A helical minibinder against a PadR transcription regulator

The site on this target, a protein containing a PadR transcription regulator N-terminal domain, posed a problem of mixed chemistry. Tyrosine and proline rings offered nonpolar surface, but they lay among charged arginines and backbone groups that need water or a polar partner. A binder had to cover the first kind of surface while satisfying the second.

Target sequence: MDTEPHLKKFQKELAAGTVSLVLLAVLARSDEPLYGYQIAKRLEQTGDPLLGGRQSALYPVLRNLSAAGLAESHVEPSVAGPPRRYYRITALGRAVLDAWLATWNTTRDTVDSVLKGLPK

Starting binder, 63 residues: SFEELYRDIAIFGLEQFAGMRAHGVEDATEEYLKLMDEMREHLTPDEQRALDEFIRRFKEKYQ

Here is the predicted structure of the unmutated complex.
């Protein structure tokens, strides 16, 4: 009996459904704008397998948050190194994050309620 | 446009590479290329074309 493919699929689905919440929260917790590598490192520190420390999904999620107006960015050119794109949460992003947290809390409680009855 | 997509991809890609090198990642070029290959799976076709061109130029410089 091979459970590994089913686990990987489940993990991918959880990641897809939660990564925007986590990224927006990372930006909201920061007092200063963050560039891509800093965001990736913050995600690794959470022990979050959603981005796995590989940062492979980070670019499209940041692009989507920016397109939706939940985050904004600016480019800092550099003489000594590569330019950096810094992101910060917008006022709309903070309001949306509050709504997402409420939805997450309800979802967590509902799922936990259903799972509580399962045998060990 | 392709030029705008390329610029966005290049900025992100160079940020990641510089960060890996600054934090002492062993064999940063190899790890970086693995990250970019994985990222490709999450991109639109237009973004994939921009990434492919960026990686081609990157390999010419660092390999």

The binder's first helix supplied most of the contacts, with others coming from the second helix, the following loop and the third helix. Each mutant was made from the best design so far, called the reference, and compared with it. All structures and effects on binding were computed, and none was tested by experiment.

1. Methionine in place of Gln16, in the first helix, was predicted to improve binding. Glutamine had rested against the target's Tyr37; methionine kept that contact and also reached Ala40, while the binder's Met39 gained contact with target Tyr59. A flexible nonpolar chain probably suited the ring and methyl group better than an amide did. This mutant became the reference.

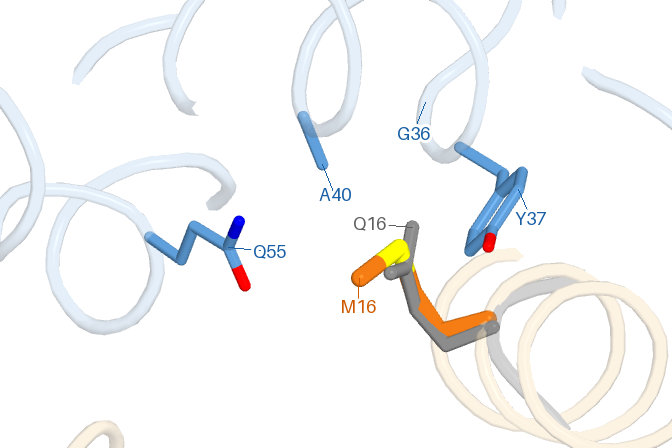
Methionine (orange) in place of Gln16 (gray), with target Gly36, Tyr37, Ala40 and Gln55 in blue. Each close-up shows one of several predicted models, with close polar atoms joined by dashes; some don't hold up in repeat predictions, and the text doesn't count them.

2. With glutamate in place of Gly19, in the first helix, the modelled interface deteriorated. Glycine's backbone had hydrogen-bonded to target Tyr37. Glutamate instead lay against the target's Tyr35 and Tyr37, hydrogen-bonded to Tyr35 and formed a salt bridge with Arg84. These additions may not have repaid the lost backbone bond and the cost of stripping water from a carboxylate. Glycine stayed.

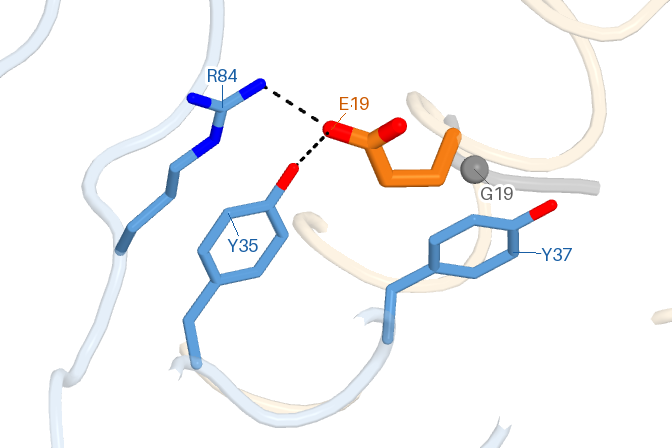
Glutamate in place of Gly19, with target Tyr35, Tyr37 and Arg84.

3. Asparagine in place of His42, in the second helix, and lysine in place of Leu43, in the following loop, were predicted to impair binding severely. Histidine had covered the target's Ser56, Ala57 and Pro60, and leucine its Tyr59 and Pro60. The mutant could not be placed reliably and was discarded. Lost cover over these rings was a plausible cause, though neither mutation was isolated.

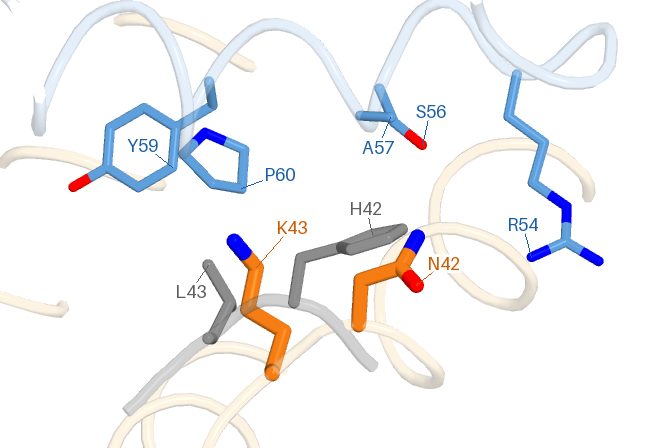
Asparagine and lysine in place of His42 and Leu43, with target Arg54, Ser56, Ala57, Tyr59 and Pro60.

4. Glutamate in place of Met20, in the first helix, with phenylalanine in place of Leu43, was far inferior by the score. Methionine had only grazed target Tyr37, whereas leucine had sat against Tyr59 and Pro60. No dependable binding arrangement emerged. The new charge, the bulkier ring or both could have been responsible, and neither was kept.

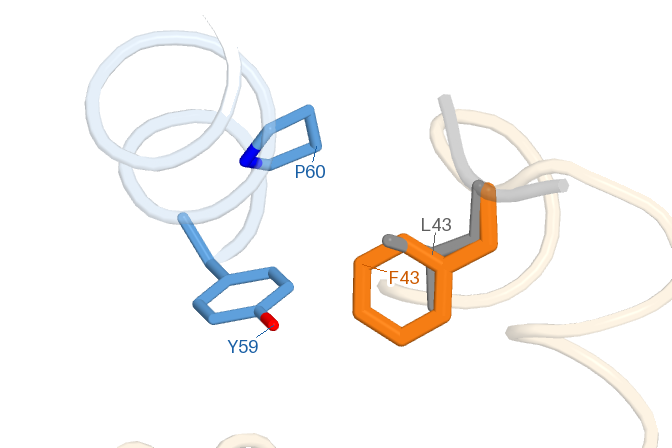
Phenylalanine in place of Leu43, with target Tyr59 and Pro60.

5. Tryptophan in place of Phe12, in the first helix, was predicted to weaken binding. It retained phenylalanine's contacts with the target's Leu58 and Tyr59 and added Gly36 and Leu62. Touching more residues need not mean fitting better, and the larger ring may have crowded this space. Phenylalanine remained.

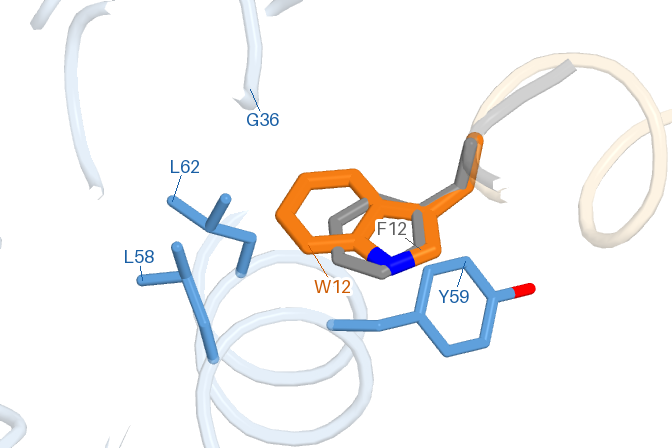
Tryptophan in place of Phe12, with target Gly36, Leu58, Tyr59 and Leu62.

6. Leucine in place of His23, late in the first helix, was inferior by the score and was dropped. Both side chains met target Tyr37, so the contacts did not explain the difference. Histidine's flat, polar ring may have been the better partner for tyrosine.

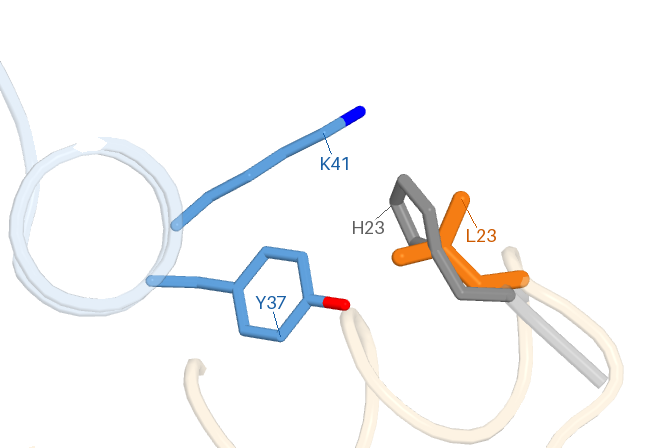
Leucine in place of His23, with target Tyr37 and Lys41.

7. Alanine in place of Arg49 and arginine in place of Lys61, both in the third helix, left predicted binding essentially unchanged. Neither position made sustained contact with the target before or after, consistent with the neutral result. The reference stood.

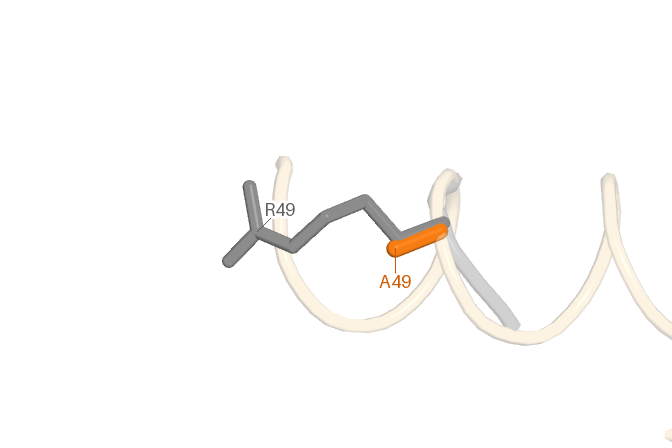
Alanine in place of Arg49, with no target residue near enough to draw.

8. Threonine in place of Leu43 was predicted to impair binding. Leucine had reached from the loop to both Tyr59 and Pro60 of the target, but threonine merely brushed Pro60. This single mutation suggested that the two rings needed a longer, more nonpolar partner than threonine, and leucine was retained.

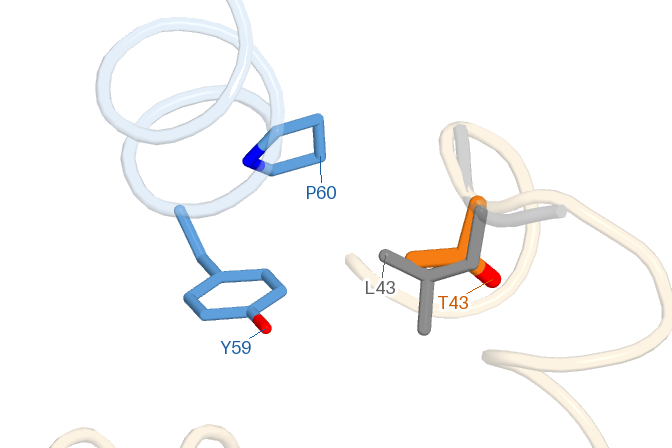
Threonine in place of Leu43, with target Tyr59 and Pro60.

9. With proline in place of Glu26, in the loop after the first helix, and leucine in place of Tyr32, in the second helix, the modelled interface improved greatly. Neither position steadily touched the target in either design, so direct contacts offered no explanation. Proline restricts the backbone and may have stiffened the loop, while leucine may have helped the helices fit together. Their contributions could not be separated, and both joined Met16 in the new reference.

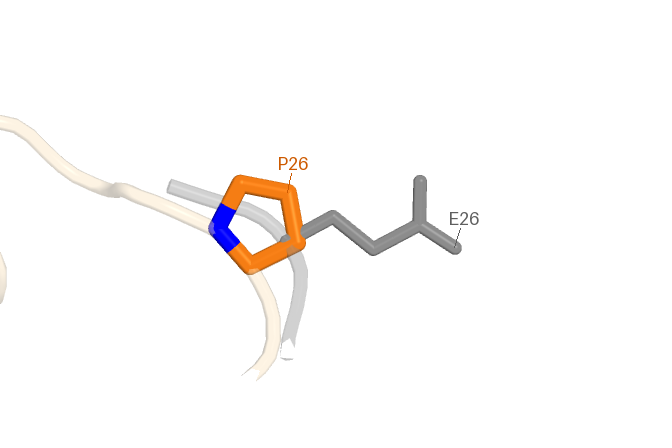
Proline in place of Glu26, with no target residue within drawing range.

10. Methionine in place of Arg7, in the first helix, made little difference to the score. It removed a positive charge near target Arg85 without forming a lasting contact of its own, and the binder's Met39 picked up target Pro60. The apparent repulsion had probably cost little, perhaps because water screened it. The mutation was not adopted.

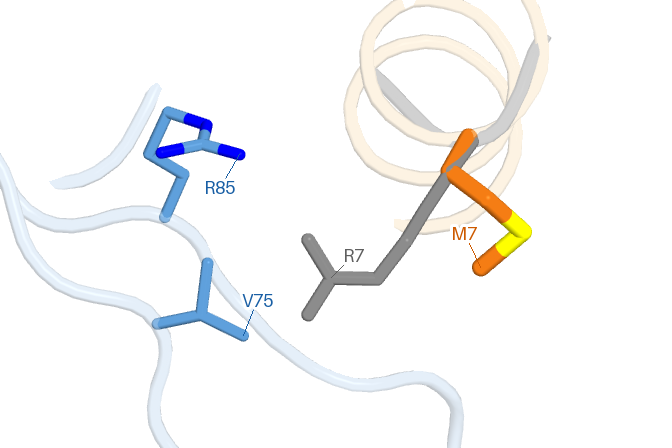
Methionine in place of Arg7, with target Val75 and Arg85.

11. Phenylalanine in place of Ile11, in the first helix, was predicted to weaken binding greatly. It kept isoleucine's contacts with the target's Val75, Pro83 and Arg84 and added Arg85. Elsewhere, binder Met20 met target Tyr37, and binder His42 hydrogen-bonded to target Ser56. These gains did not account for the outcome; possibly the rigid ring sat poorly against the target's strands. Isoleucine stayed.

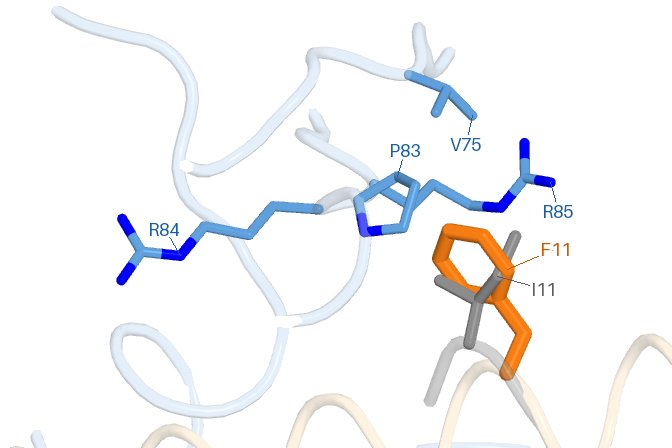
Phenylalanine in place of Ile11, with target Val75, Pro83, Arg84 and Arg85.

12. Valine in place of Leu14, in the first helix, and aspartate in place of Glu38, in the second, scored about level with the reference. Valine still contacted target Pro82, and aspartate, like glutamate, only skimmed Ser56. Binder Met39 gained target Pro60, while binder Met16 lost target Ala40. Shorter side chains of similar chemistry seemed tolerable here, but were not carried forward.

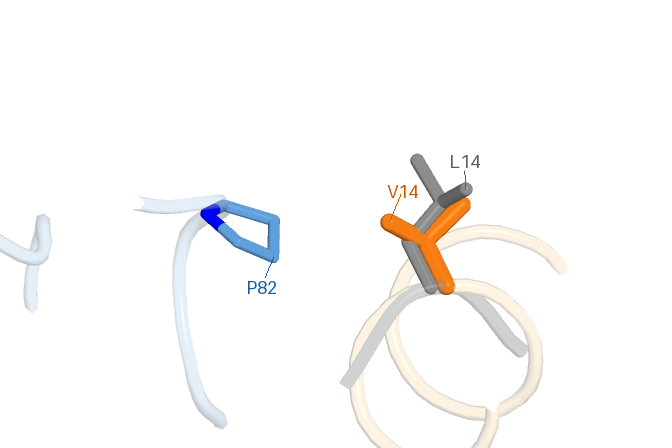
Valine in place of Leu14, with target Pro82.

13. The modelled interface deteriorated sharply with aspartate in place of Gly19 and glutamine in place of Glu47, in the third helix. Glycine had by now only grazed target Tyr37; aspartate lay against it and paired with Arg84. Glutamine gave up the salt bridge to target Arg63, which binder Asp8 took over, and among other shifts binder Ile11 lost target Val75. The earlier glutamate result cast suspicion on position 19, without isolating it here. Both mutations were rejected.

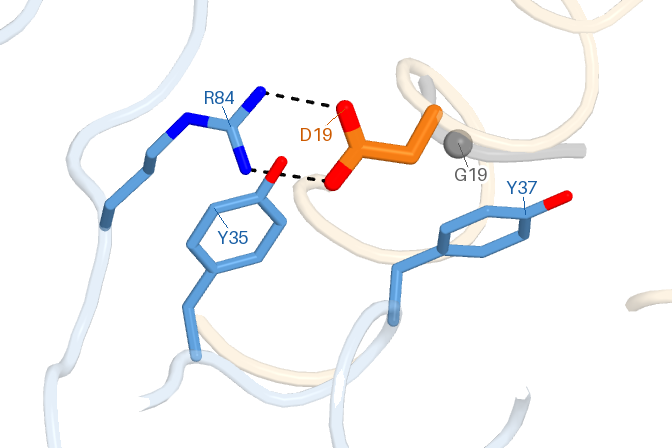
Aspartate in place of Gly19, with target Tyr35, Tyr37 and Arg84.

14. Glutamate in place of Asp8, in the first helix, again with glutamine in place of Glu47, left predicted binding about the same. Position 8 stayed against target Tyr59, added a hydrogen bond to it, and switched its salt bridge from target Arg85 to Arg63, which glutamine had largely released. The Glu47 bridge thus seemed replaceable, further implicating Asp19 in the preceding mutant, although Glu8 may have compensated here. The reference was retained.

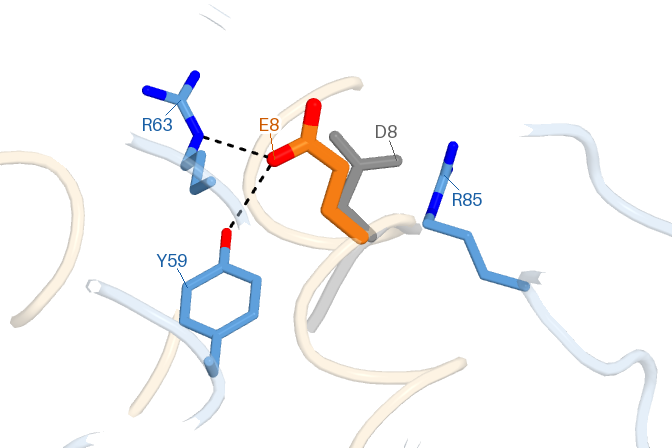
Glutamate in place of Asp8, with target Tyr59, Arg63 and Arg85.

15. Asparagine in place of Ile9, in the first helix, and proline in place of Leu35, in the second, gave a far inferior mutant by the score. Isoleucine had contacted target Tyr59, and leucine target Gln55 and Ser56. The mutant yielded no trustworthy complex and was set aside. Proline tends to break helices and asparagine offers little nonpolar surface, so either could have contributed.

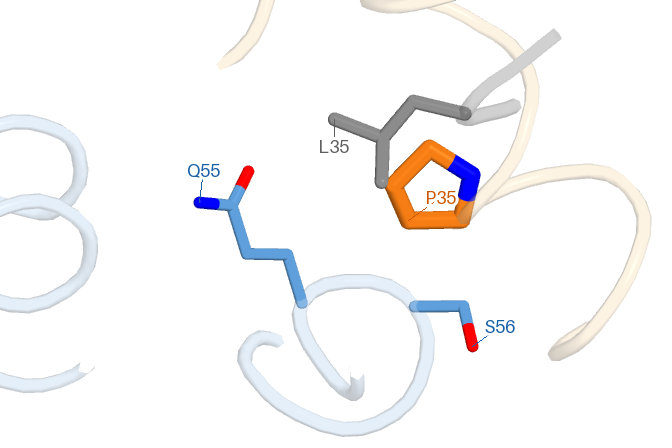
Proline in place of Leu35, overlaid on the earlier design's pose, with target Gln55 and Ser56.

16. Leucine in place of Ile9 had no appreciable effect on predicted binding. Both isomers leaned on target Tyr59. Among other shifts, binder Asp8 lost its contact with that ring, and binder His42 gained a hydrogen bond to target Ser56. The position appeared tolerant of a change in branching, and isoleucine stayed.

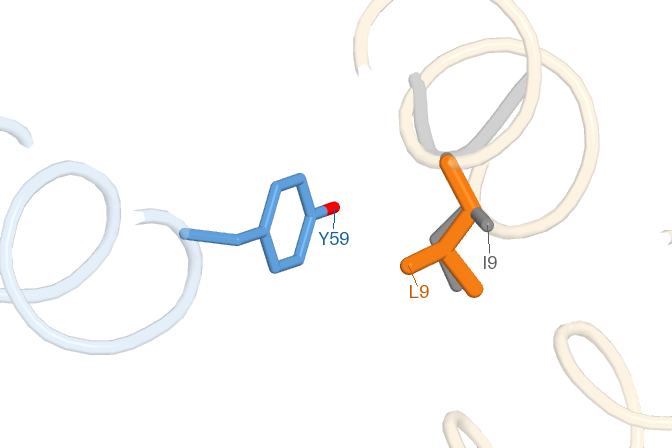
Leucine in place of Ile9, with target Tyr59.

17. Glutamine in place of Met39, in the second helix, was roughly equivalent by the score. It preserved the contact with target Tyr59, hydrogen-bonded to that residue's backbone and reached Pro60. However, the binder's Asp8, Met16 and Leu35 lost contact with target Tyr59, Ala40 and Ser56, respectively. Gains and losses may have cancelled, and methionine was kept.

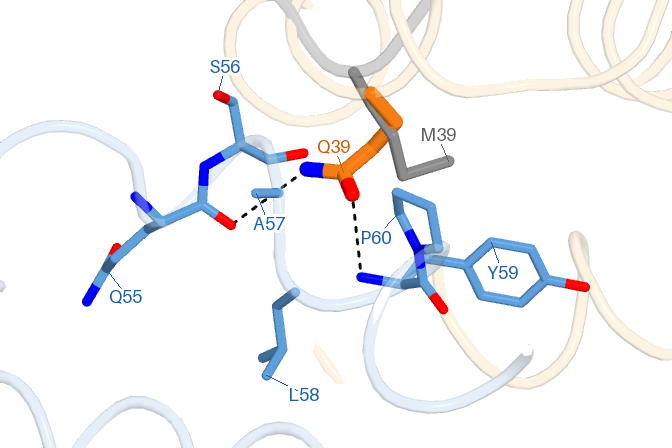
Glutamine in place of Met39, with the target stretch from Gln55 to Pro60.

18. Lysine in place of Phe12 and alanine in place of Gly19 were predicted to impair binding severely. Phenylalanine had covered target Leu58 and Tyr59, and glycine had lightly touched Tyr37; the mutant's position on the target was too uncertain to interpret. A charge facing nonpolar groups was a likely liability, though alanine's added methyl could also have interfered. Neither mutation was kept.

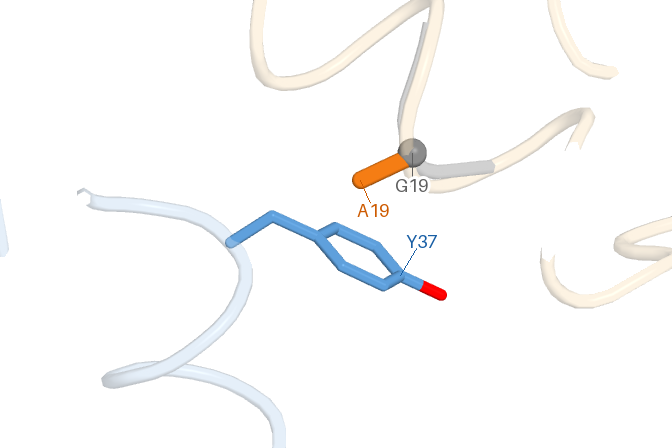
Alanine in place of Gly19, overlaid on the earlier design's pose, with target Tyr37.

The best design overall was mutant 9, carrying methionine in place of Gln16, proline in place of Glu26 and leucine in place of Tyr32. It was far superior to the start by the score, and its interface was predicted with confidence.

Final binder: SFEELYRDIAIFGLEMFAGMRAHGVPDATEELLKLMDEMREHLTPDEQRALDEFIRRFKEKYQ

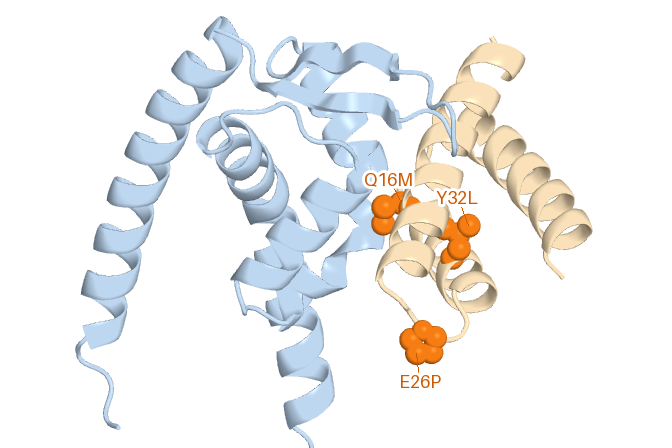
The whole final complex, with the target pale blue, the binder pale orange and the side chains that differ from the start as orange spheres.

The predictions favored a binder with well-fitted nonpolar side chains around the target's Leu58, Tyr59 and Pro60: phenylalanine at position 12, leucine at 43, and isoleucine or leucine at 9. Binder Leu35 and His42 extended this surface, and position 39 accepted methionine or glutamine. Near target Tyr37, they favored methionine at 16, histidine at 23 and glycine at 19. Toward the target's strands and adjoining prolines, they favored isoleucine at 11, accompanied by an aliphatic residue at 14 and alanine at 18. Away from the interface, Pro26 and Leu32 were favored as a pair.

Acidic binder residues served the polar groups. Asp8 paired with target Arg85 and Glu47 with target Arg63, although Glu8 with Gln47 did about as well. Binder Glu15 hydrogen-bonded to the target backbone at Gly36 and Arg85, but was never varied.

The predictions argued against larger rings at binder positions 11 and 12, acidic residues at 19 and a short polar residue at 43. Lysine at 12 or 43 and proline at 35 were also suspect, though seen only in double mutants. At this site, fit appeared to matter more than additional contacts.